User: The target is translation initiation factor IF-3 from an unclassified member of the Parcubacteria group.

Target sequence: MNTNDEIRLIDEAGKQLGIVPLAEAKKIAQDHNLDLVLITAKVKPPIYKLGDLEKFRYAQEKKYKKQKLRERQRVAKIIRLGFNEGIHDLQIKAKKAQEFLESGYSITIEMRLRGREKAHEDIAQQKITDFLTAILTPYTLIQPLTKTPSGFTMSLKK

Starting minibinder: GSKIPNPNGLYAYRAYVVIDAAALVRQARDPKEAREALKYKRMTFDVEAKSEKTAKGIAHNKAQVALLKKFGGRFSFEMEEIEVEID

Predicted complex (target, then binder):
């Protein structure tokens, strides 16, 4: 970009300073001991802002992390529990669930009951609650424990 | 406050959980269920954990499981207060 090219300059407080040559904007930044930060090049003239580059980058990273968290909460990770699984296997899956929750994902827990297992819903529910208490990261129930034709399902998020 | 951990390397905590009473009443189907749910407004748990933060997380989840066991998972809310102390 040529230093004679015009840009739209915005001061640190967000006040528009108008259209100036890039060279002039750089001098203004230097005179005020500020950085010149490109906001967008997709418009003509491109928009620059005076400010602290580290502060601006921090604000952008915070916004990006917040957006990424919302996207992860929309993606459910499925953890399937077996009716006959022992406590050791449940603890392994609880640790996996904890890792997903800490990363911002929601979790769908599924337990399929087959044949004679359908007559032992109390055992299935106890196994699910044992799994839930093994998770060390605090979570919120999104979908409560729900009976389905094939067993049980529920959903959690951080 | 440092205490000596159990032989497994975990500390014994006593956790006191207070649930937002307005949330319990708001989610109840009728006044009878609201009165039953309010019996769970204050809960105490003995937990083993490596830290106070982890103990609070376990207590938080135990409180939700207690309500799940009693009411089938119809109650979901943020805890109003969780306090822990080394036992």
């Amino acid at each position: 970009m040529n230093t004679n090219d015009e840009i739209r300059l915005i001061d640190e407080a967000g006040k528009q300073l108008g259209i100036v040559p890039l060279a002039e904007a750089k001098k203004i930044a230097q005179d005020h001991n500020l950085d010149l930060v490109l906001i967008t090049a997709k418009v003509k003239p491109p928009i620059y802002k005076l400010g602290d580059l580290e502060k601006f980058r921090y604000a952008q990273e915070k916004k990006y992390k917040k957006q990424k968290l919302r996207e992860r909460q929309r993606v459910a990770k499925i953890i399937r529990l077996g009716f006959n699984e022992g406590i050791h296997d449940l603890q392994i899956k609880a640790k996996k669930a904890q890792e997903f929750l800490e990363s911002g994902y929601s979790i769908t827990i599924e337990m399929r009951l087959r044949g004679r297992e359908k007559a032992h819903e109390d055992i299935a529910q106890q196994k699910i609650t044992d799994f839930l208490t093994a998770i060390l990261t605090p979570y919120t129930l999104i979908q409560p424990l729900t009976k389905t034709p094939s067993g049980f399902t529920m959903s959690l998020k951080k | 406050g440092s205490k000596i951990p159990n032989p497994n390397g975990l500390y014994a905590y006593r956790a006191y959980v207070v649930i937002d009473a307005a949330a319990l009443v708001r989610q109840a189907r009728d006044p009878k269920e609201a009165r039953e749910a309010l019996k769970y407004k204050r809960m105490t748990f003995d937990v083993e954990a490596k830290s106070e933060k982890t103990a609070k997380g376990i207590a938080h989840n135990k409180a939700q499981v207690a309500l799940l066991k009693k009411f089938g998972g119809r109650f979901s809310f943020e805890m109003e207060e969780i306090e822990v102390e080394i036992d």

How does this design sit on the target?

Expert: All structures and outcomes here are computed, not measured. The 87-residue binder lays its third helix against a target helix and the loop after it. Binder Thr54 and Ile58 rest on target Leu136, His60 meets target Pro138, and Val65 and Lys69 lean on the target helix. Binder Asn61 and Gln64 hydrogen-bond to the target loop's backbone.

User: What happens with Thr54 to Phe, Gly57 to Val, Asn61 to Tyr and Ser76 to Met?

Expert: Thr54 touches target Leu136, Gly57 grazes Leu136 and Pro138, and Ser76 has no steady partner. Asn61 bonds to the target backbone at Ile135, Thr137 and Tyr139. Computed binding goes down, and no reliable pose emerges. Losing the Asn61 bonds may contribute, though no mutation is isolated.

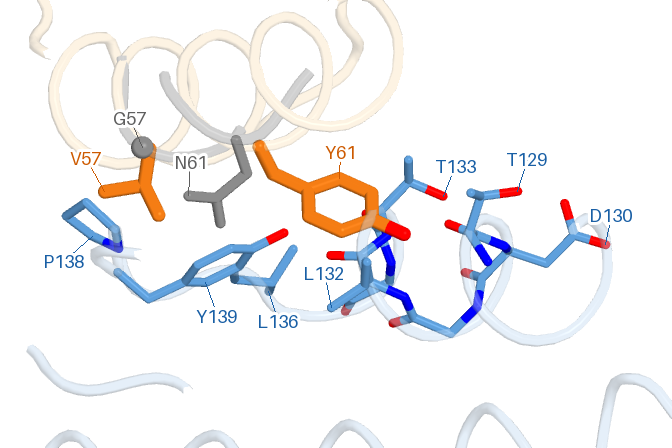
Asn61 to Tyr and Gly57 to Val are overlaid on the earlier pose near target Leu136, Pro138 and Tyr139, with old side chains gray, new ones orange and target residues blue. Each close-up shows one of several predicted models, with close polar atoms joined by dashes; the text follows the consensus of the predictions, so the two can differ.

User: What about Gly57 to Arg, Gln64 to Ile, Lys69 to Arg and Arg74 to Gly?

Expert: Gly57 lies near target Leu136, Gln64 bonds to the Tyr139 backbone, Lys69 touches Thr129, and Arg74 has no lasting contact. Computed binding goes down sharply, leaving the placement uncertain. Isoleucine cannot make glutamine's side-chain hydrogen bond, which is one possible cause.

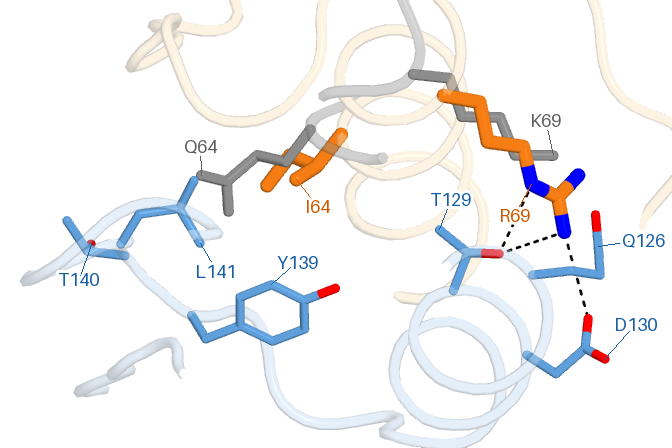
Lys69 to Arg and Gln64 to Ile appear with target Thr129 and Tyr139.

User: And Thr54 to Asn, Gly57 to Lys, Val65 to Ile and Glu78 to His?

Expert: Thr54 and Gly57 sit by target Leu136, Val65 nestles against Thr129, Leu132 and Thr133, and Glu78 holds no contact. Computed binding goes far down, with no dependable pose. Crowding at 57 or 65 is plausible, but the effects cannot be separated.

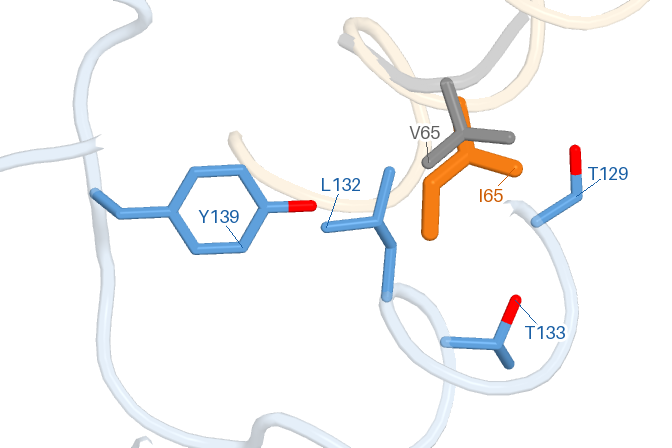
Val65 to Ile is shown beside target Thr129, Leu132 and Thr133.

User: How about Ile58 to Tyr, Asn61 to Ser, Lys69 to Ala and Glu78 to Ser?

Expert: Ile58 touches target Leu136, Asn61 bonds to the target loop, Lys69 meets Thr129, and Glu78 is unengaged. Computed binding goes down steeply, and the docking is unclear. Serine and alanine may be too short to reach the old partners.

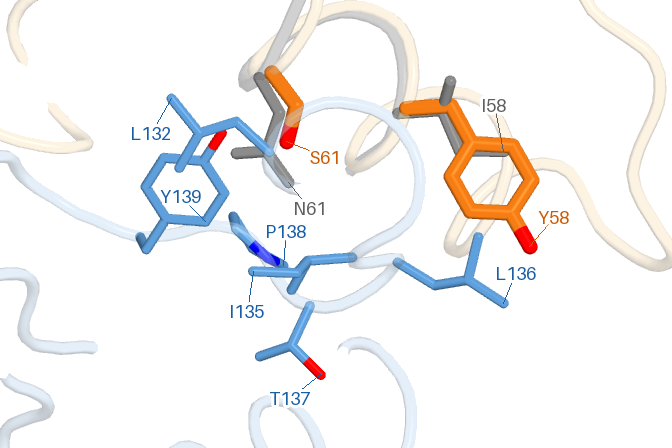
Asn61 to Ser and Ile58 to Tyr are overlaid on the earlier pose near target Ile135, Leu136 and Tyr139.

User: What does Ser76 to Asn do alone?

Expert: Ser76 sits in a binder loop without a steady target contact. Computed binding stays about level, so the starting design remains the incumbent. Asn76 touches target Leu141 and bonds to its backbone, but the cost of shedding water may cancel that gain.

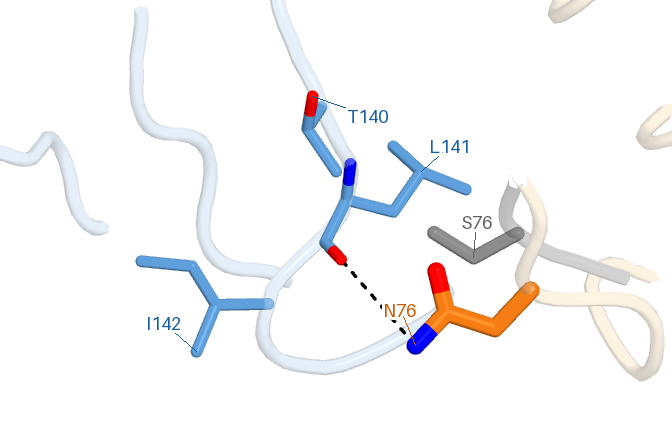
Ser76 to Asn appears with target Thr140, Leu141 and Ile142.

User: And Val65 to Thr?

Expert: Val65 rests against target Thr129, Leu132 and Thr133. Computed binding goes down a long way, and the binder has no convincing placement. Threonine has nearly valine's shape, with a hydroxyl replacing a methyl, so this spot probably needs a nonpolar side chain.

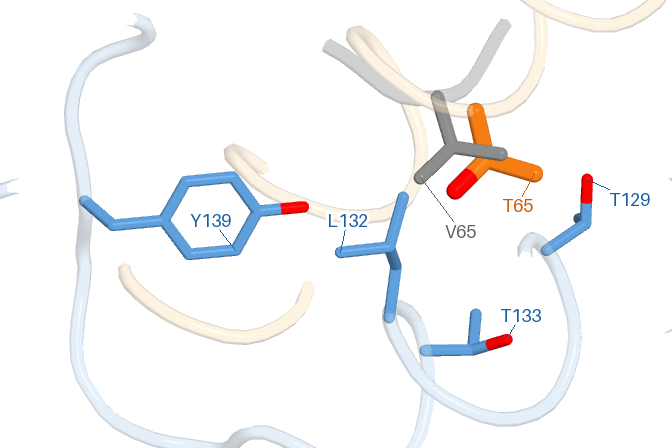
Val65 to Thr is shown with target Thr129, Leu132 and Thr133.

User: What about Ser76 to Leu?

Expert: The serine has no regular partner on the target. Computed binding goes up greatly, and this variant becomes the incumbent. Leu76 lies against target Leu141 and Pro144. The pose shifts, binder His60 gains a hydrogen bond to the target Tyr139 backbone, and binder Met79 meets Pro138 and Tyr139. Leucine likely suits this nonpolar patch better than serine or asparagine, adding a foothold beyond the helix.

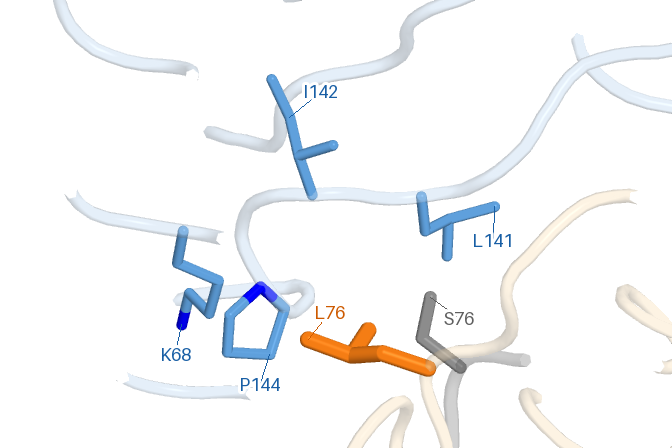
Ser76 to Leu appears near target Leu141 and Pro144, with the old binder overlaid on the new pose.

User: What comes of Ser2 to Asn, Gln27 to Asn, Thr44 to Val and Lys62 to Arg?

Expert: Only Lys62 reaches the target, brushing Thr133. Computed binding goes up, and all four mutations join Leu76 in the incumbent. Arg62 still only brushes Thr133, and the others remain out of contact. Binder Gly73 gains a backbone-to-backbone hydrogen bond with target Leu145, while Val65 loses Thr133. The benefit may be indirect, and no single mutation can be credited.

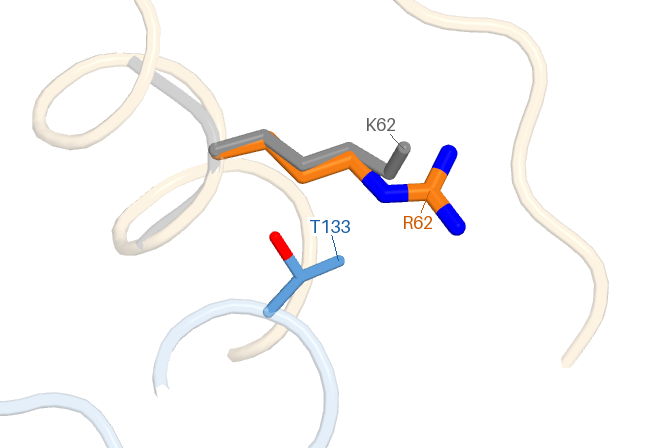
Lys62 to Arg is shown beside target Thr133.

User: And Asp20 to Ser?

Expert: Asp20 is a binder loop residue with no stable target contact. Computed binding goes down heavily. Ser20 has no partner either. Binder Gln64 gains contact with target Tyr139 and a bond to the Leu141 backbone, but Thr54 loses Leu136, and Met79 loses Pro138 and Tyr139. Direct contacts do not explain this; perhaps the aspartate supports the binder's fold.

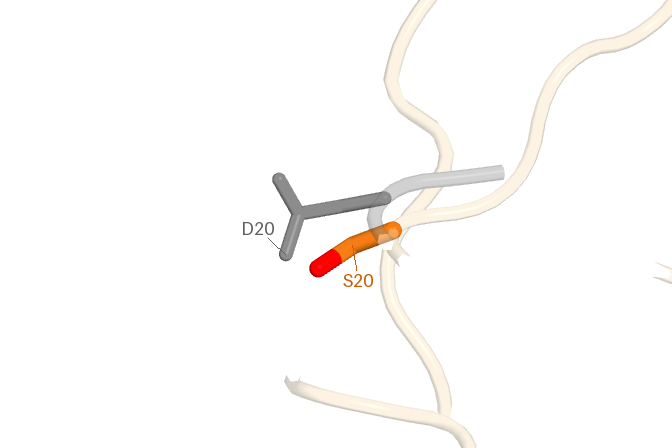
Asp20 to Ser is shown with no target residue near enough to draw.

User: How does Gln64 to Glu fare?

Expert: Gln64 hydrogen-bonds to the backbone of target Tyr139. Computed binding goes down sharply. Glu64 touches Tyr139 without that bond, while binder Leu68 gains target Leu145 and Leu76 gains Ile142. Glutamine's amide can donate a hydrogen bond and charged glutamate cannot, which likely explains the loss.

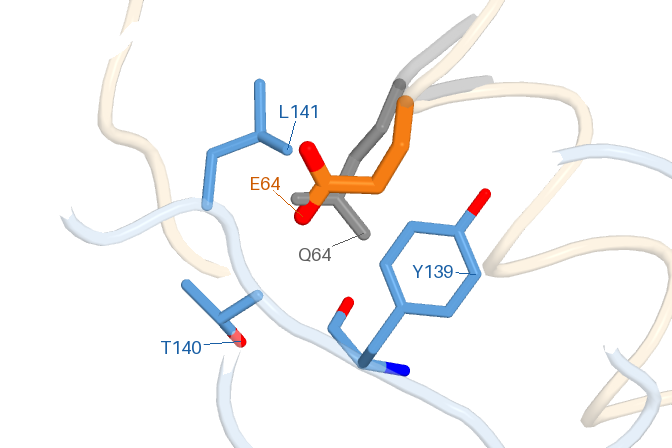
Gln64 to Glu appears near target Tyr139, Thr140 and Leu141, with the old binder overlaid on the new pose.

User: What about Arg74 to Lys?

Expert: In the incumbent, Arg74 skims target Pro144. Computed binding is essentially unchanged, so arginine stays. Lys74 skims the same proline, suggesting that either positive side chain serves at this edge.

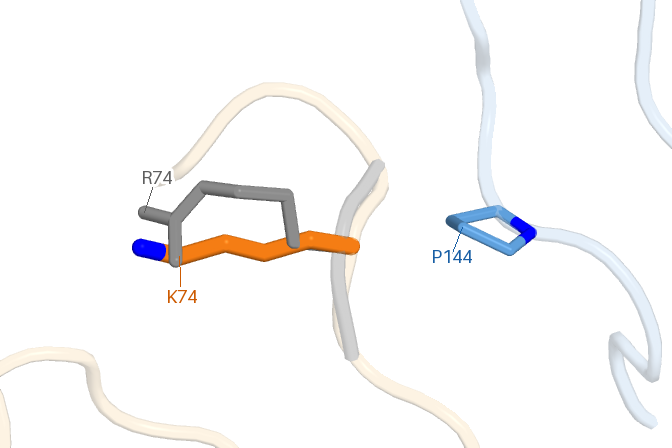
Arg74 to Lys appears beside target Pro144, with the old binder overlaid on the new pose.

User: And Val65 to Pro?

Expert: Val65 now rests on target Thr129. Computed binding goes far down. Pro65 keeps no steady contact and binder Lys69 also loses Thr129, although Leu68 picks up target Leu141. Proline lacks the backbone NH that a helix uses, so it probably distorts this stretch.

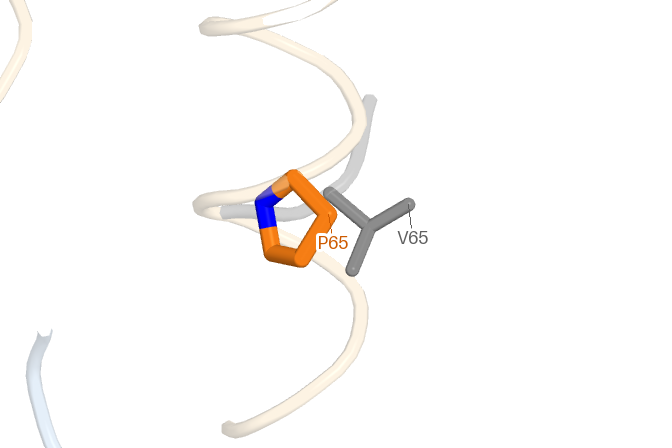
Val65 to Pro is shown with the old binder overlaid on the new pose and no target residue close enough to draw.

User: What happens with Gly57 to Ala, Asn61 to Ser, Gly73 to Pro and Leu76 to Val?

Expert: Gly57 grazes the target loop and Asn61 bonds to it. Gly73 bonds to target Leu145, and Leu76 covers Leu141 and Pro144. Computed binding goes down by a wide margin, without a trustworthy pose. The shorter side chains at 61 and 76 may fall short of their partners, and proline may reshape the binder loop.

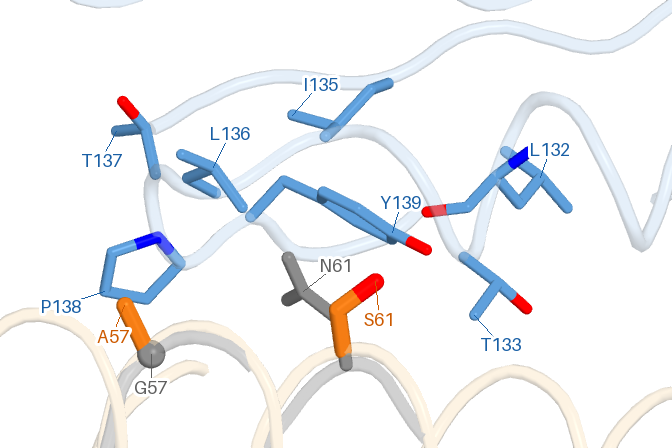
Asn61 to Ser and Gly57 to Ala are overlaid on the earlier pose near target Leu136, Pro138 and Tyr139.

User: How about Phe75 to Tyr?

Expert: Phe75 makes only glancing contact with target Leu141. Computed binding goes down steeply. Tyr75 holds no contact, binder Thr54 loses target Leu136, Gly73 loses its bond to Leu145, and Met79 loses Pro138, though Leu68 gains Thr129. The added hydroxyl may unsettle how the binder loop sits.

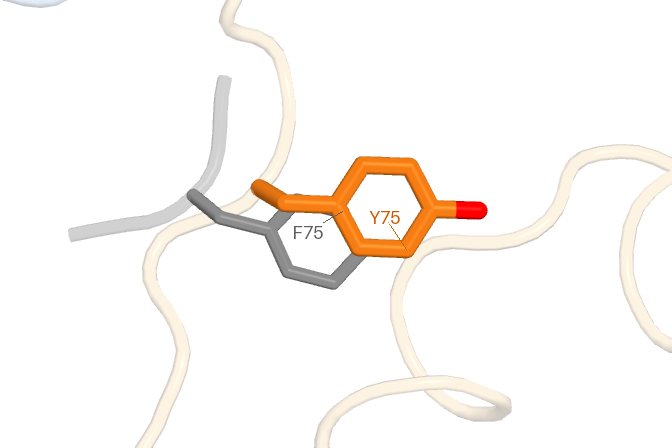
Phe75 to Tyr is shown with no target residue within drawing range.

User: And Asn61 to Met, Arg62 to His, Gln64 to Thr and Gly72 to Met?

Expert: Asn61 and Gln64 bond to the target loop's backbone, while Arg62 and Gly72 lightly touch target Thr133 and Leu145, respectively. Computed binding goes down greatly, and the placement is unresolved. Removing both amides is a likely cause, though the other mutations may contribute.

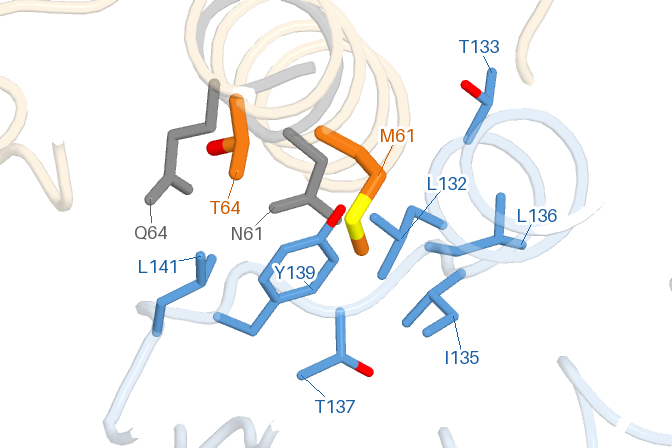
Asn61 to Met and Gln64 to Thr are overlaid on the earlier pose near target Ile135, Thr137 and Tyr139.

User: Which design is best overall, and what does this target want?

Expert: The best carries Ser76 to Leu, Ser2 to Asn, Gln27 to Asn, Thr44 to Val and Lys62 to Arg. Its computed binding is far above the start's, and its interface is confidently predicted.

Final sequence: GNKIPNPNGLYAYRAYVVIDAAALVRNARDPKEAREALKYKRMVFDVEAKSEKTAKGIAHNRAQVALLKKFGGRFLFEMEEIEVEID

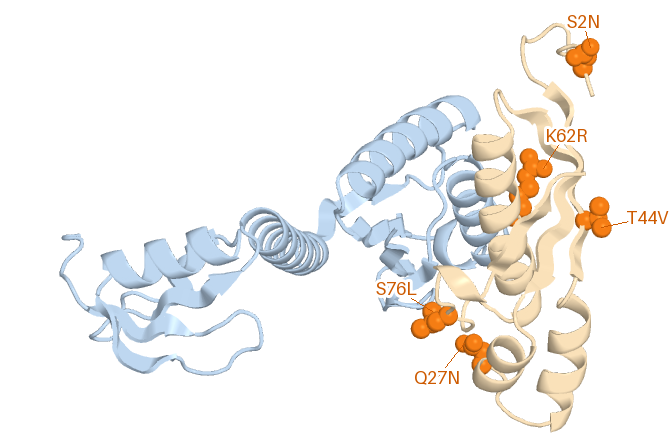
The final complex shows the target in pale blue and the binder in pale orange, with side chains that differ from the start as orange spheres.

The predictions favor a helix that offers amides, at binder Asn61 and Gln64, to the target backbone between Ile135 and Tyr139. The evidence is more direct for Gln64, since Asn61 changes only alongside other residues. Around them, binder Thr54 and Ile58 cover target Leu136, His60 and Met79 meet Pro138 and Tyr139, and a small nonpolar Val65 joins Lys69 on Thr129. In the binder loop, the predictions favor leucine at 76 against target Leu141 and Pro144, with Gly73 bonding to Leu145.

They disfavor a negative charge at binder position 64, a hydroxyl or proline at 65, tyrosine at 75 and serine at 20, even though the last two positions have little or no direct contact. Gly57 also looks safest unchanged, although its replacements never appear alone.